# Tuning a minibinder against PerR, change by change

The target is the peroxide-responsive transcriptional repressor PerR from Rugosimonospora.

Target sequence: MGGGQAHADGDGIAQVLRAAGLTITAPRRAVYRLLFGRERPVGAGEVFDLLRADGSRLGITSVYRVLHSFAGAGLVHVFAGEEQRYRICDPVPHAHLVCEECGRVIERPADTVRQWLSAARHDADFVANVERSDVYGLCGRCRPGSHVGPTPSASTVGDTP

Starting binder: MSRIERLKEEAMARARRIYEELGDTPRGRRAAFDVIERFEKRHGDEVDSYSAEEYRFIWRLAR

Backbone model:
Amino acid sequence: MGGGQAHADGDGIAQVLRAAGLTITAPRRAVYRLLFGRERPVGAGEVFDLLRADGSRLGITSVYRVLHSFAGAGLVHVFAGEEQRYRICDPVPHAHLVCEECGRVIERPADTVRQWLSAARHDADFVANVERSDVYGLCGRCRPGSHVGPTPSASTVGDTP
Amino acid sequence: MSRIERLKEEAMARARRIYEELGDTPRGRRAAFDVIERFEKRHGDEVDSYSAEEYRFIWRLAR
Repeated sequence: MGGGQAHADGDGIAQVLRAAGLTITAPRRAVYRLLFGRERPVGAGEVFDLLRADGSRLGITSVYRVLHSFAGAGLVHVFAGEEQRYRICDPVPHAHLVCEECGRVIERPADTVRQWLSAARHDADFVANVERSDVYGLCGRCRPGSHVGPTPSASTVGDTP
Repeated sequence: MSRIERLKEEAMARARRIYEELGDTPRGRRAAFDVIERFEKRHGDEVDSYSAEEYRFIWRLAR
């Protein structure tokens, strides 16, 4: 009953897609189910590989089309990087603090970012897109001088439930 | 090399040639991406994996 609304089942996924104005298709259901509940943004190649591991035969070009449709409908946030990565959006508008080392995403209320962007664009003749405003840096575990016994374990970072 | 891997290599090579010829423009990216889409329409369910280089190229086209 968590805040993400457990929409991983067939009826829940269909409702999410319909509410976003998207037609309900097997590819969209499969990709949404895969992304649901993931804390770290994932790339299209990883989505493809994970679908293959689950037995899906969906092609990589279809994965890109589905992710593009989700981004256009506001279901996923697109994170910058060497390649775009995707994560299901919270229903409440947020800004994101993104760790460049481990990929951790920290959500912050949009109001404070909106206030800053309003002030910053005052003299710039610029319209800001608050919902695409991400801040990149280092989280507390990854910043230099952290006292949380840093262990280089990028290959062994367990996200096991 | 399997037949599906050879067909994939041929599609990727053709897409790269189109991309090189037309350039990194919306038209060039779409034309190259269409080649890969047509390959996948015919054979995509037989493909088990793409290499890191292959999916990065496809991603570049999909922008």

Every structure and every effect on binding described here is a computational prediction, not a measurement.

## E40→M

Q: In the starting design, E40 on the binder's second helix rests against target G59, I60 and T61. It hydrogen bonds to the backbone of I60 and T61 and to the T61 side chain. What does E40→M do to binding?

A: It is predicted to impair binding severely. The mutant cannot be placed on the target with any confidence. Methionine has a similar reach to glutamate but no carboxylate, so the likely cost is those hydrogen bonds. The starting design remains the current lead.

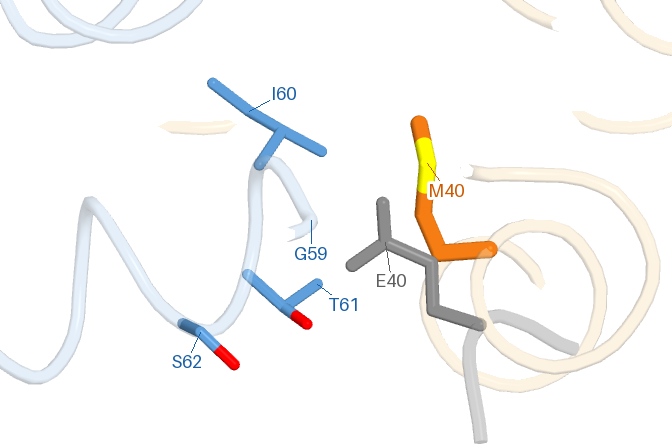
E40→M near target G59, I60, T61 and S62, with the old side chain in gray, the new one in orange and target residues in blue. Each close-up shows one of several predicted models, with close polar atoms joined by dashes; the text goes by what most predictions agree on, which may be fewer bonds.

## E37→D

Q: Binder E37, a turn earlier on the same helix, touches target T61 and forms a salt bridge with R65. Does E37→D improve binding to the target?

A: Yes, the prediction is that it does. D37 keeps the salt bridge and the packing and adds a hydrogen bond to T61, although binder E40 gives up its own hydrogen bonds to that residue. The shorter acid seems well placed to reach T61 and R65 together. This mutant becomes the current lead.

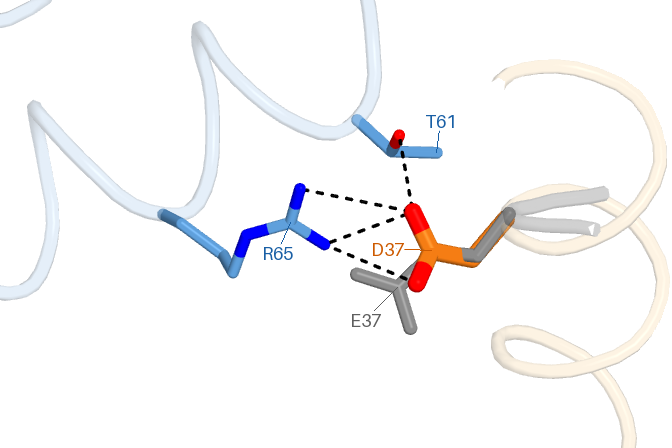
E37→D beside target T61 and R65.

## D48→K

Q: D48, in the loop between the binder's second and third helices, makes a salt bridge with target R57. What is the consequence of D48→K for binding?

A: Greatly reduced binding is predicted. The lysine only grazes target F48, the salt bridge is gone, and binder D45 and V47 lose their backbone hydrogen bonds to R57. Binder E40 regains its hydrogen bonds to T61, but that does not compensate. A positive charge probably repels the arginine that this loop otherwise holds, and D48 stays.

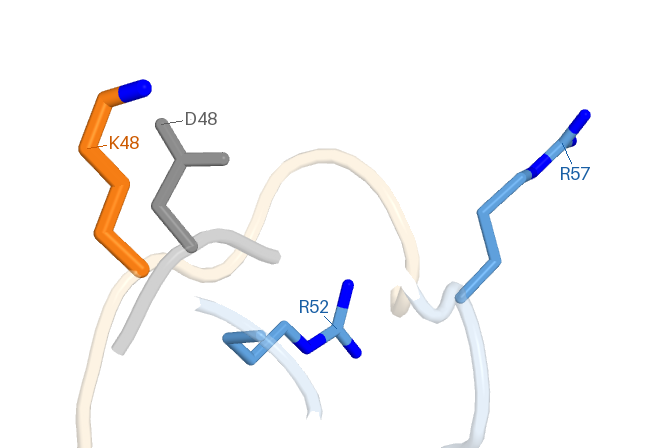
D48→K with target R52 and R57.

## E40→D

Q: In the current lead, binder E40 still lies against target G59, I60 and T61, but hydrogen bonds only to the I60 backbone. Would E40→D tighten or loosen the grip on the target?

A: It is expected to tighten it. D40 keeps those contacts and restores the hydrogen bonds to the backbone and side chain of T61, while binder I58 now meets target I60. These target residues begin a helix, where exposed backbone NH groups welcome a negative charge, and aspartate plausibly caps it with better geometry. The current lead is now E37→D/E40→D.

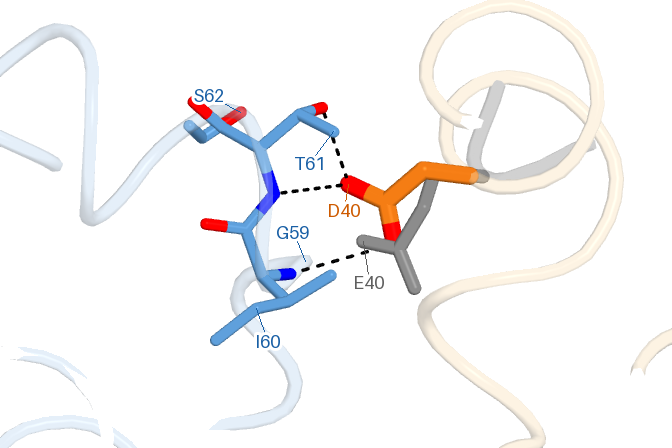
E40→D next to target G59, I60, T61 and S62.

## Y50→A

Q: Y50, in the binder's loop, nestles against target F48 and I60. Does the Y50→A mutant gain or lose affinity compared with the current lead?

A: It loses a great deal of predicted affinity. Alanine hardly reaches either residue, and binder Y55 slips away from target D49. The tyrosine ring probably covers a hydrophobic patch that a methyl group leaves exposed. Y50 is kept.

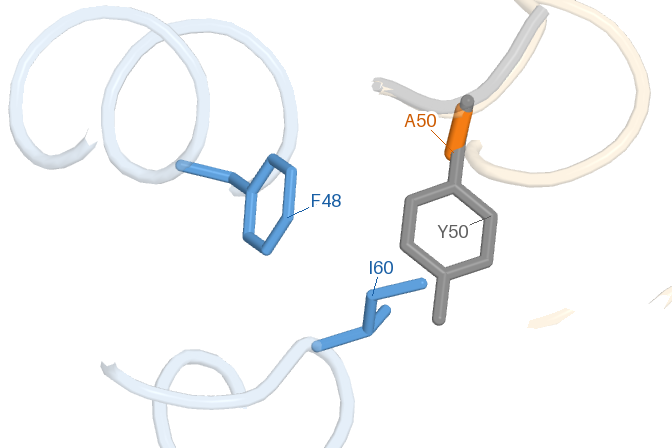
Y50→A with target F48 and I60.

## D40→A

Q: Binder D40 sits against target G59, I60 and T61, hydrogen bonding to the backbone there and to the T61 hydroxyl. Is the D40→A mutant predicted to bind more strongly?

A: No, it is predicted to bind far more weakly. A40 retains only a contact with T61. Alanine's side chain cannot accept hydrogen bonds, which suggests that being shorter than glutamate is useful only if the acid group remains. The change is dropped.

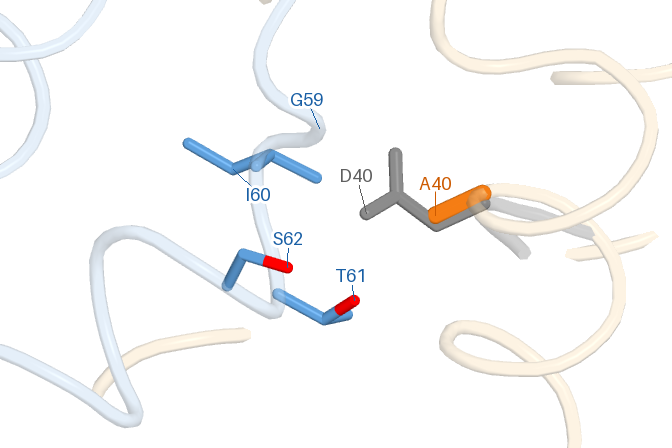
D40→A beside target G59, I60, T61 and S62.

## V47→A

Q: The binder's loop residue V47 hydrogen bonds through its backbone to target R52 and R57. What does V47→A do to binding?

A: It impairs the modelled binding. A47 holds on to R52 but lets go of R57, and binder D40 no longer presses against target I60. Since the bonds to the arginines come from the main chain, valine may matter indirectly, by keeping the loop in shape. The current lead keeps V47.

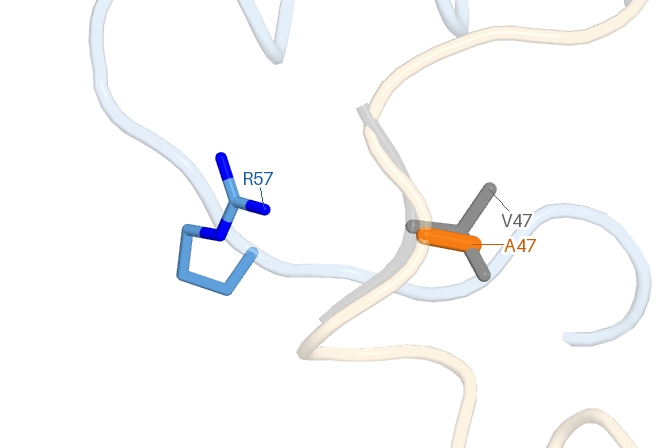
V47→A near target R57.

## S49→T

Q: S49, in the same binder loop, only brushes target F48. Does S49→T improve binding to the target?

A: No, the computed effect is roughly neutral. T49 makes glancing contact with target F48 and D49. The extra methyl group apparently buries too little surface to matter, and the serine stays.

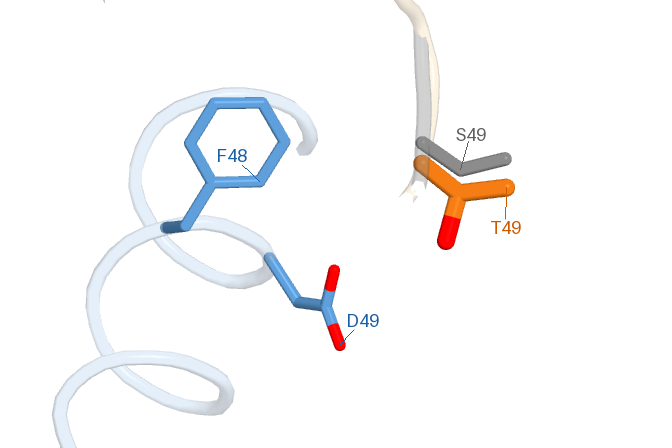
S49→T alongside target F48 and D49.

## F33→Y

Q: F33, on the binder's second helix, leans on target T61. What is the binding consequence of F33→Y?

A: Essentially unaltered binding is predicted. Y33 leans on T61 too, and its hydroxyl finds no new partner on the target. The ring shared by the two residues seems to do the work, so the change is not carried forward.

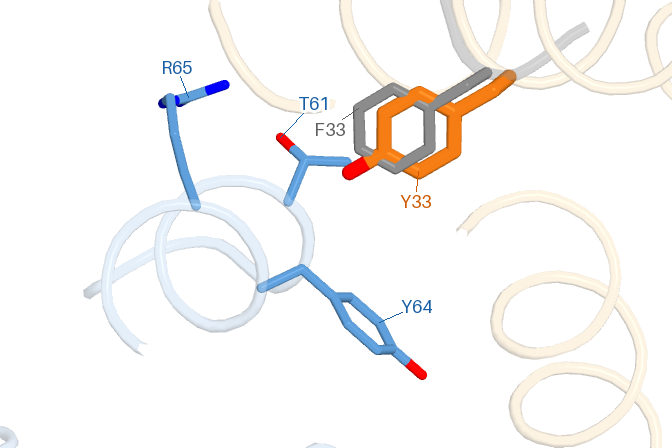
F33→Y with target T61, Y64 and R65.

## D40→Y

Q: Binder D40 tucks in beside target G59 and hydrogen bonds to I60 and T61. Would D40→Y tighten or loosen the grip?

A: It is expected to loosen it drastically. No reliable bound arrangement emerges, so there are no new contacts to describe. A bulky, uncharged ring probably can neither fit this spot nor replace the carboxylate's hydrogen bonds. The current lead stands.

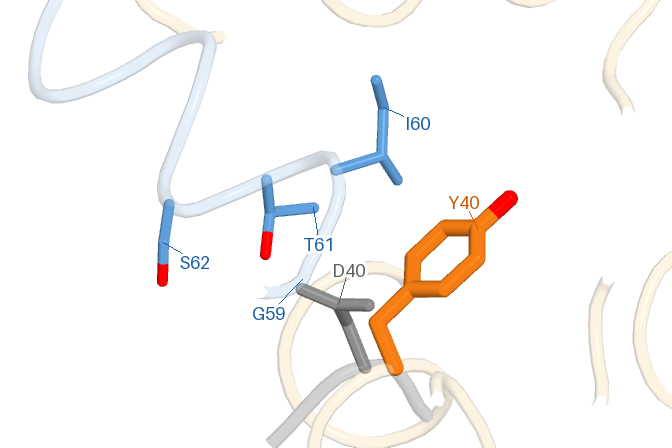
D40→Y near target G59, I60, T61 and S62.

## V47→L

Q: The main chain of binder V47 engages target R52 and R57. Does the V47→L mutant gain or lose affinity relative to the current lead?

A: It loses affinity in the prediction. L47 keeps the backbone hydrogen bonds to these arginines, and the only contact lost is binder D40's packing against target I60, so the contacts do not really explain the result. Valine branches close to the backbone and may suit this loop better than either leucine or alanine. It stays in place.

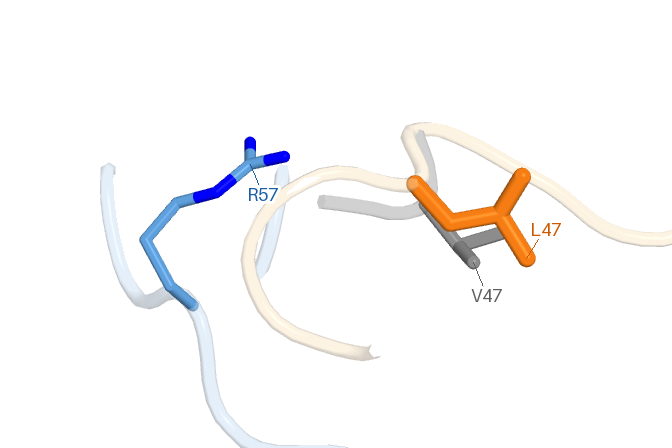
V47→L beside target R57.

## D40→N

Q: The acid at binder position 40 touches target G59, I60 and T61 and hydrogen bonds to the latter pair. Is the D40→N mutant predicted to bind more strongly?

A: No, its computed binding is much weaker. N40 still bonds to the I60 backbone and touches T61, but its hydrogen bonds to T61 are gone. Binder V47 also loses its bond to target R57, and binder Y55 its packing on target D49. Asparagine is nearly the same size as aspartate, which points to the charged carboxylate as the feature that matters. D40 is retained.

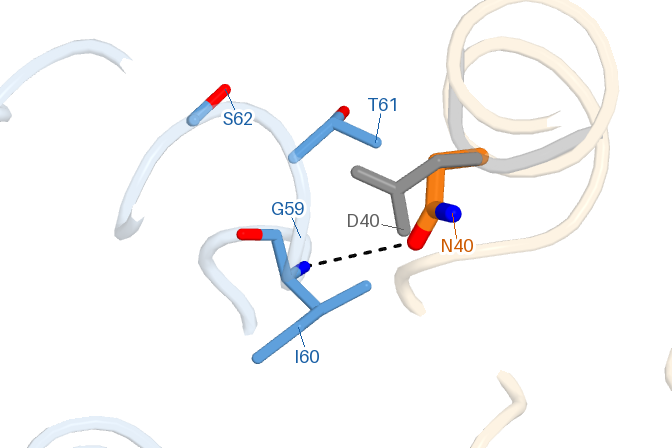
D40→N with target G59, I60, T61 and S62.

## D40→V

Q: Binder D40 offers its oxygens to the backbone of target I60 and T61 and to the T61 hydroxyl. What does D40→V do to binding?

A: It sharply impairs predicted binding. V40 touches only target G59, and again binder V47 loses its bond to target R57 and binder Y55 its packing on target D49. A nonpolar side chain presumably leaves the polar end of the target helix without a partner. The current lead is unchanged.

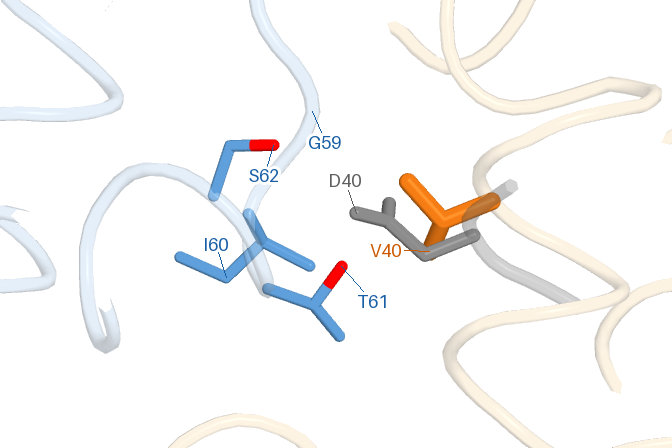
D40→V next to target G59, I60, T61 and S62.

## R56→Q

Q: R56, on the binder's third helix, has no consistent contact with the target. Does R56→Q improve binding?

A: No, it is modelled as roughly neutral. Q56 does form a hydrogen bond with target E83. Such a bond may gain little over bonding to water, or it may be offset by losing arginine's longer-range attraction to the acid. The current lead keeps R56.

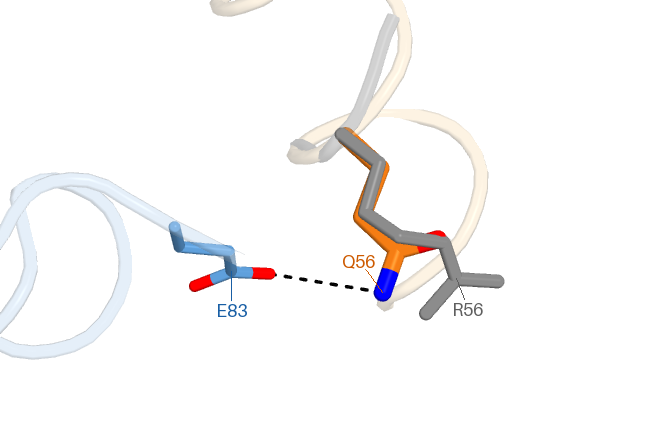
R56→Q near target E83.

## Y55→A

Q: Y55, also on the binder's third helix, lies across target G45, F48, D49 and I60. Its side chain hydrogen bonds to D49 and its backbone to target Y64. What does Y55→A mean for binding?

A: Predicted binding is about the same. A55 keeps only the backbone bond to Y64, and binder D40 stops packing against target I60. The contacts do not explain why removing the ring costs so little here when it costs so much at binder Y50. A side chain can evidently look busy yet add little overall. With nothing gained, Y55 stays.

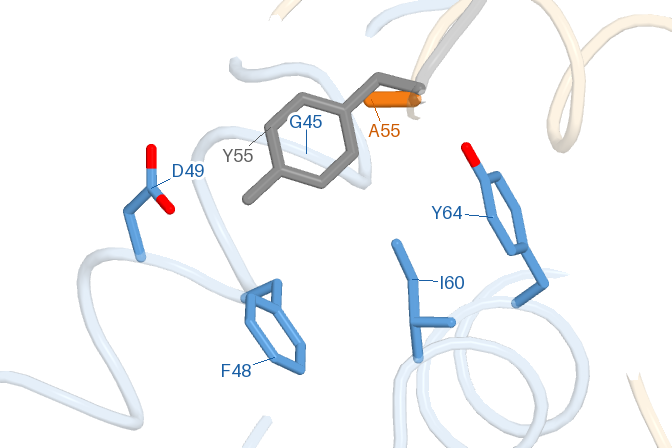
Y55→A among target G45, F48, D49, I60 and Y64.

## W59→D

Q: W59, a turn further along that binder helix, rests on target Y64, E83, Q84 and Y86, and its backbone hydrogen bonds to Y64. Would W59→D tighten or loosen the grip on the target?

A: It is predicted to tighten it. D59 still touches Y64 and E83, and it hydrogen bonds to Y64 and the Q84 backbone. Binder R63 now bonds to the backbone of target G81 and E82 and settles against Q84, although binder D40 loses its packing on target I60. A small polar residue may match this target loop's exposed backbone better than a large ring, while letting the binder's tail approach. The change joins the current lead.

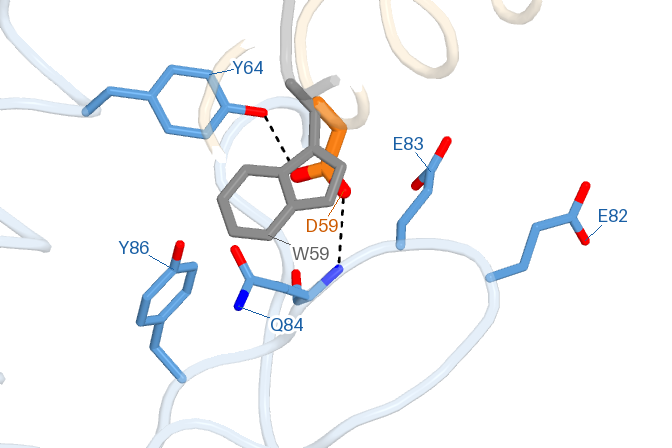
W59→D with target Y64, E82, E83, Q84 and Y86.

## The final design

The best design overall is E37→D/E40→D/W59→D. It is predicted to bind far better than the starting design, and its interface is modelled with confidence.

Final binder: MSRIERLKEEAMARARRIYEELGDTPRGRRAAFDVIDRFDKRHGDEVDSYSAEEYRFIDRLAR

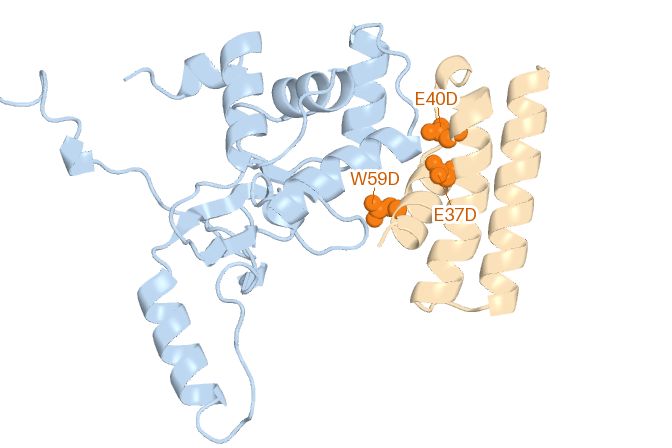
The whole final complex, with the target in pale blue, the binder in pale orange and the side chains that differ from the start as orange spheres.

## What PerR wants from a binder

Above all, the predictions favor a carboxylate at binder position 40, facing the start of the target helix at I60 and T61. Aspartate does better than glutamate there, at least alongside D37. It is also preferred at binder position 37, where it links target T61 and R65.

In the binder's loop, they favor an acid at 48 to pair with target R57, a large ring at 50 to cover target F48 and I60, and valine at 47, whose backbone meets target R52 and R57. On the third helix, aspartate at 59 is favored over tryptophan, bonding to target Y64 and Q84 while binder R63 engages the target loop nearby. Binder positions 33, 49, 55 and 56 each tolerate the one change tried.

The changes to avoid, by these predictions, are an uncharged residue at binder position 40, even the look-alike asparagine, a positive charge at 48, trimming 50 to alanine, and alanine or leucine at 47.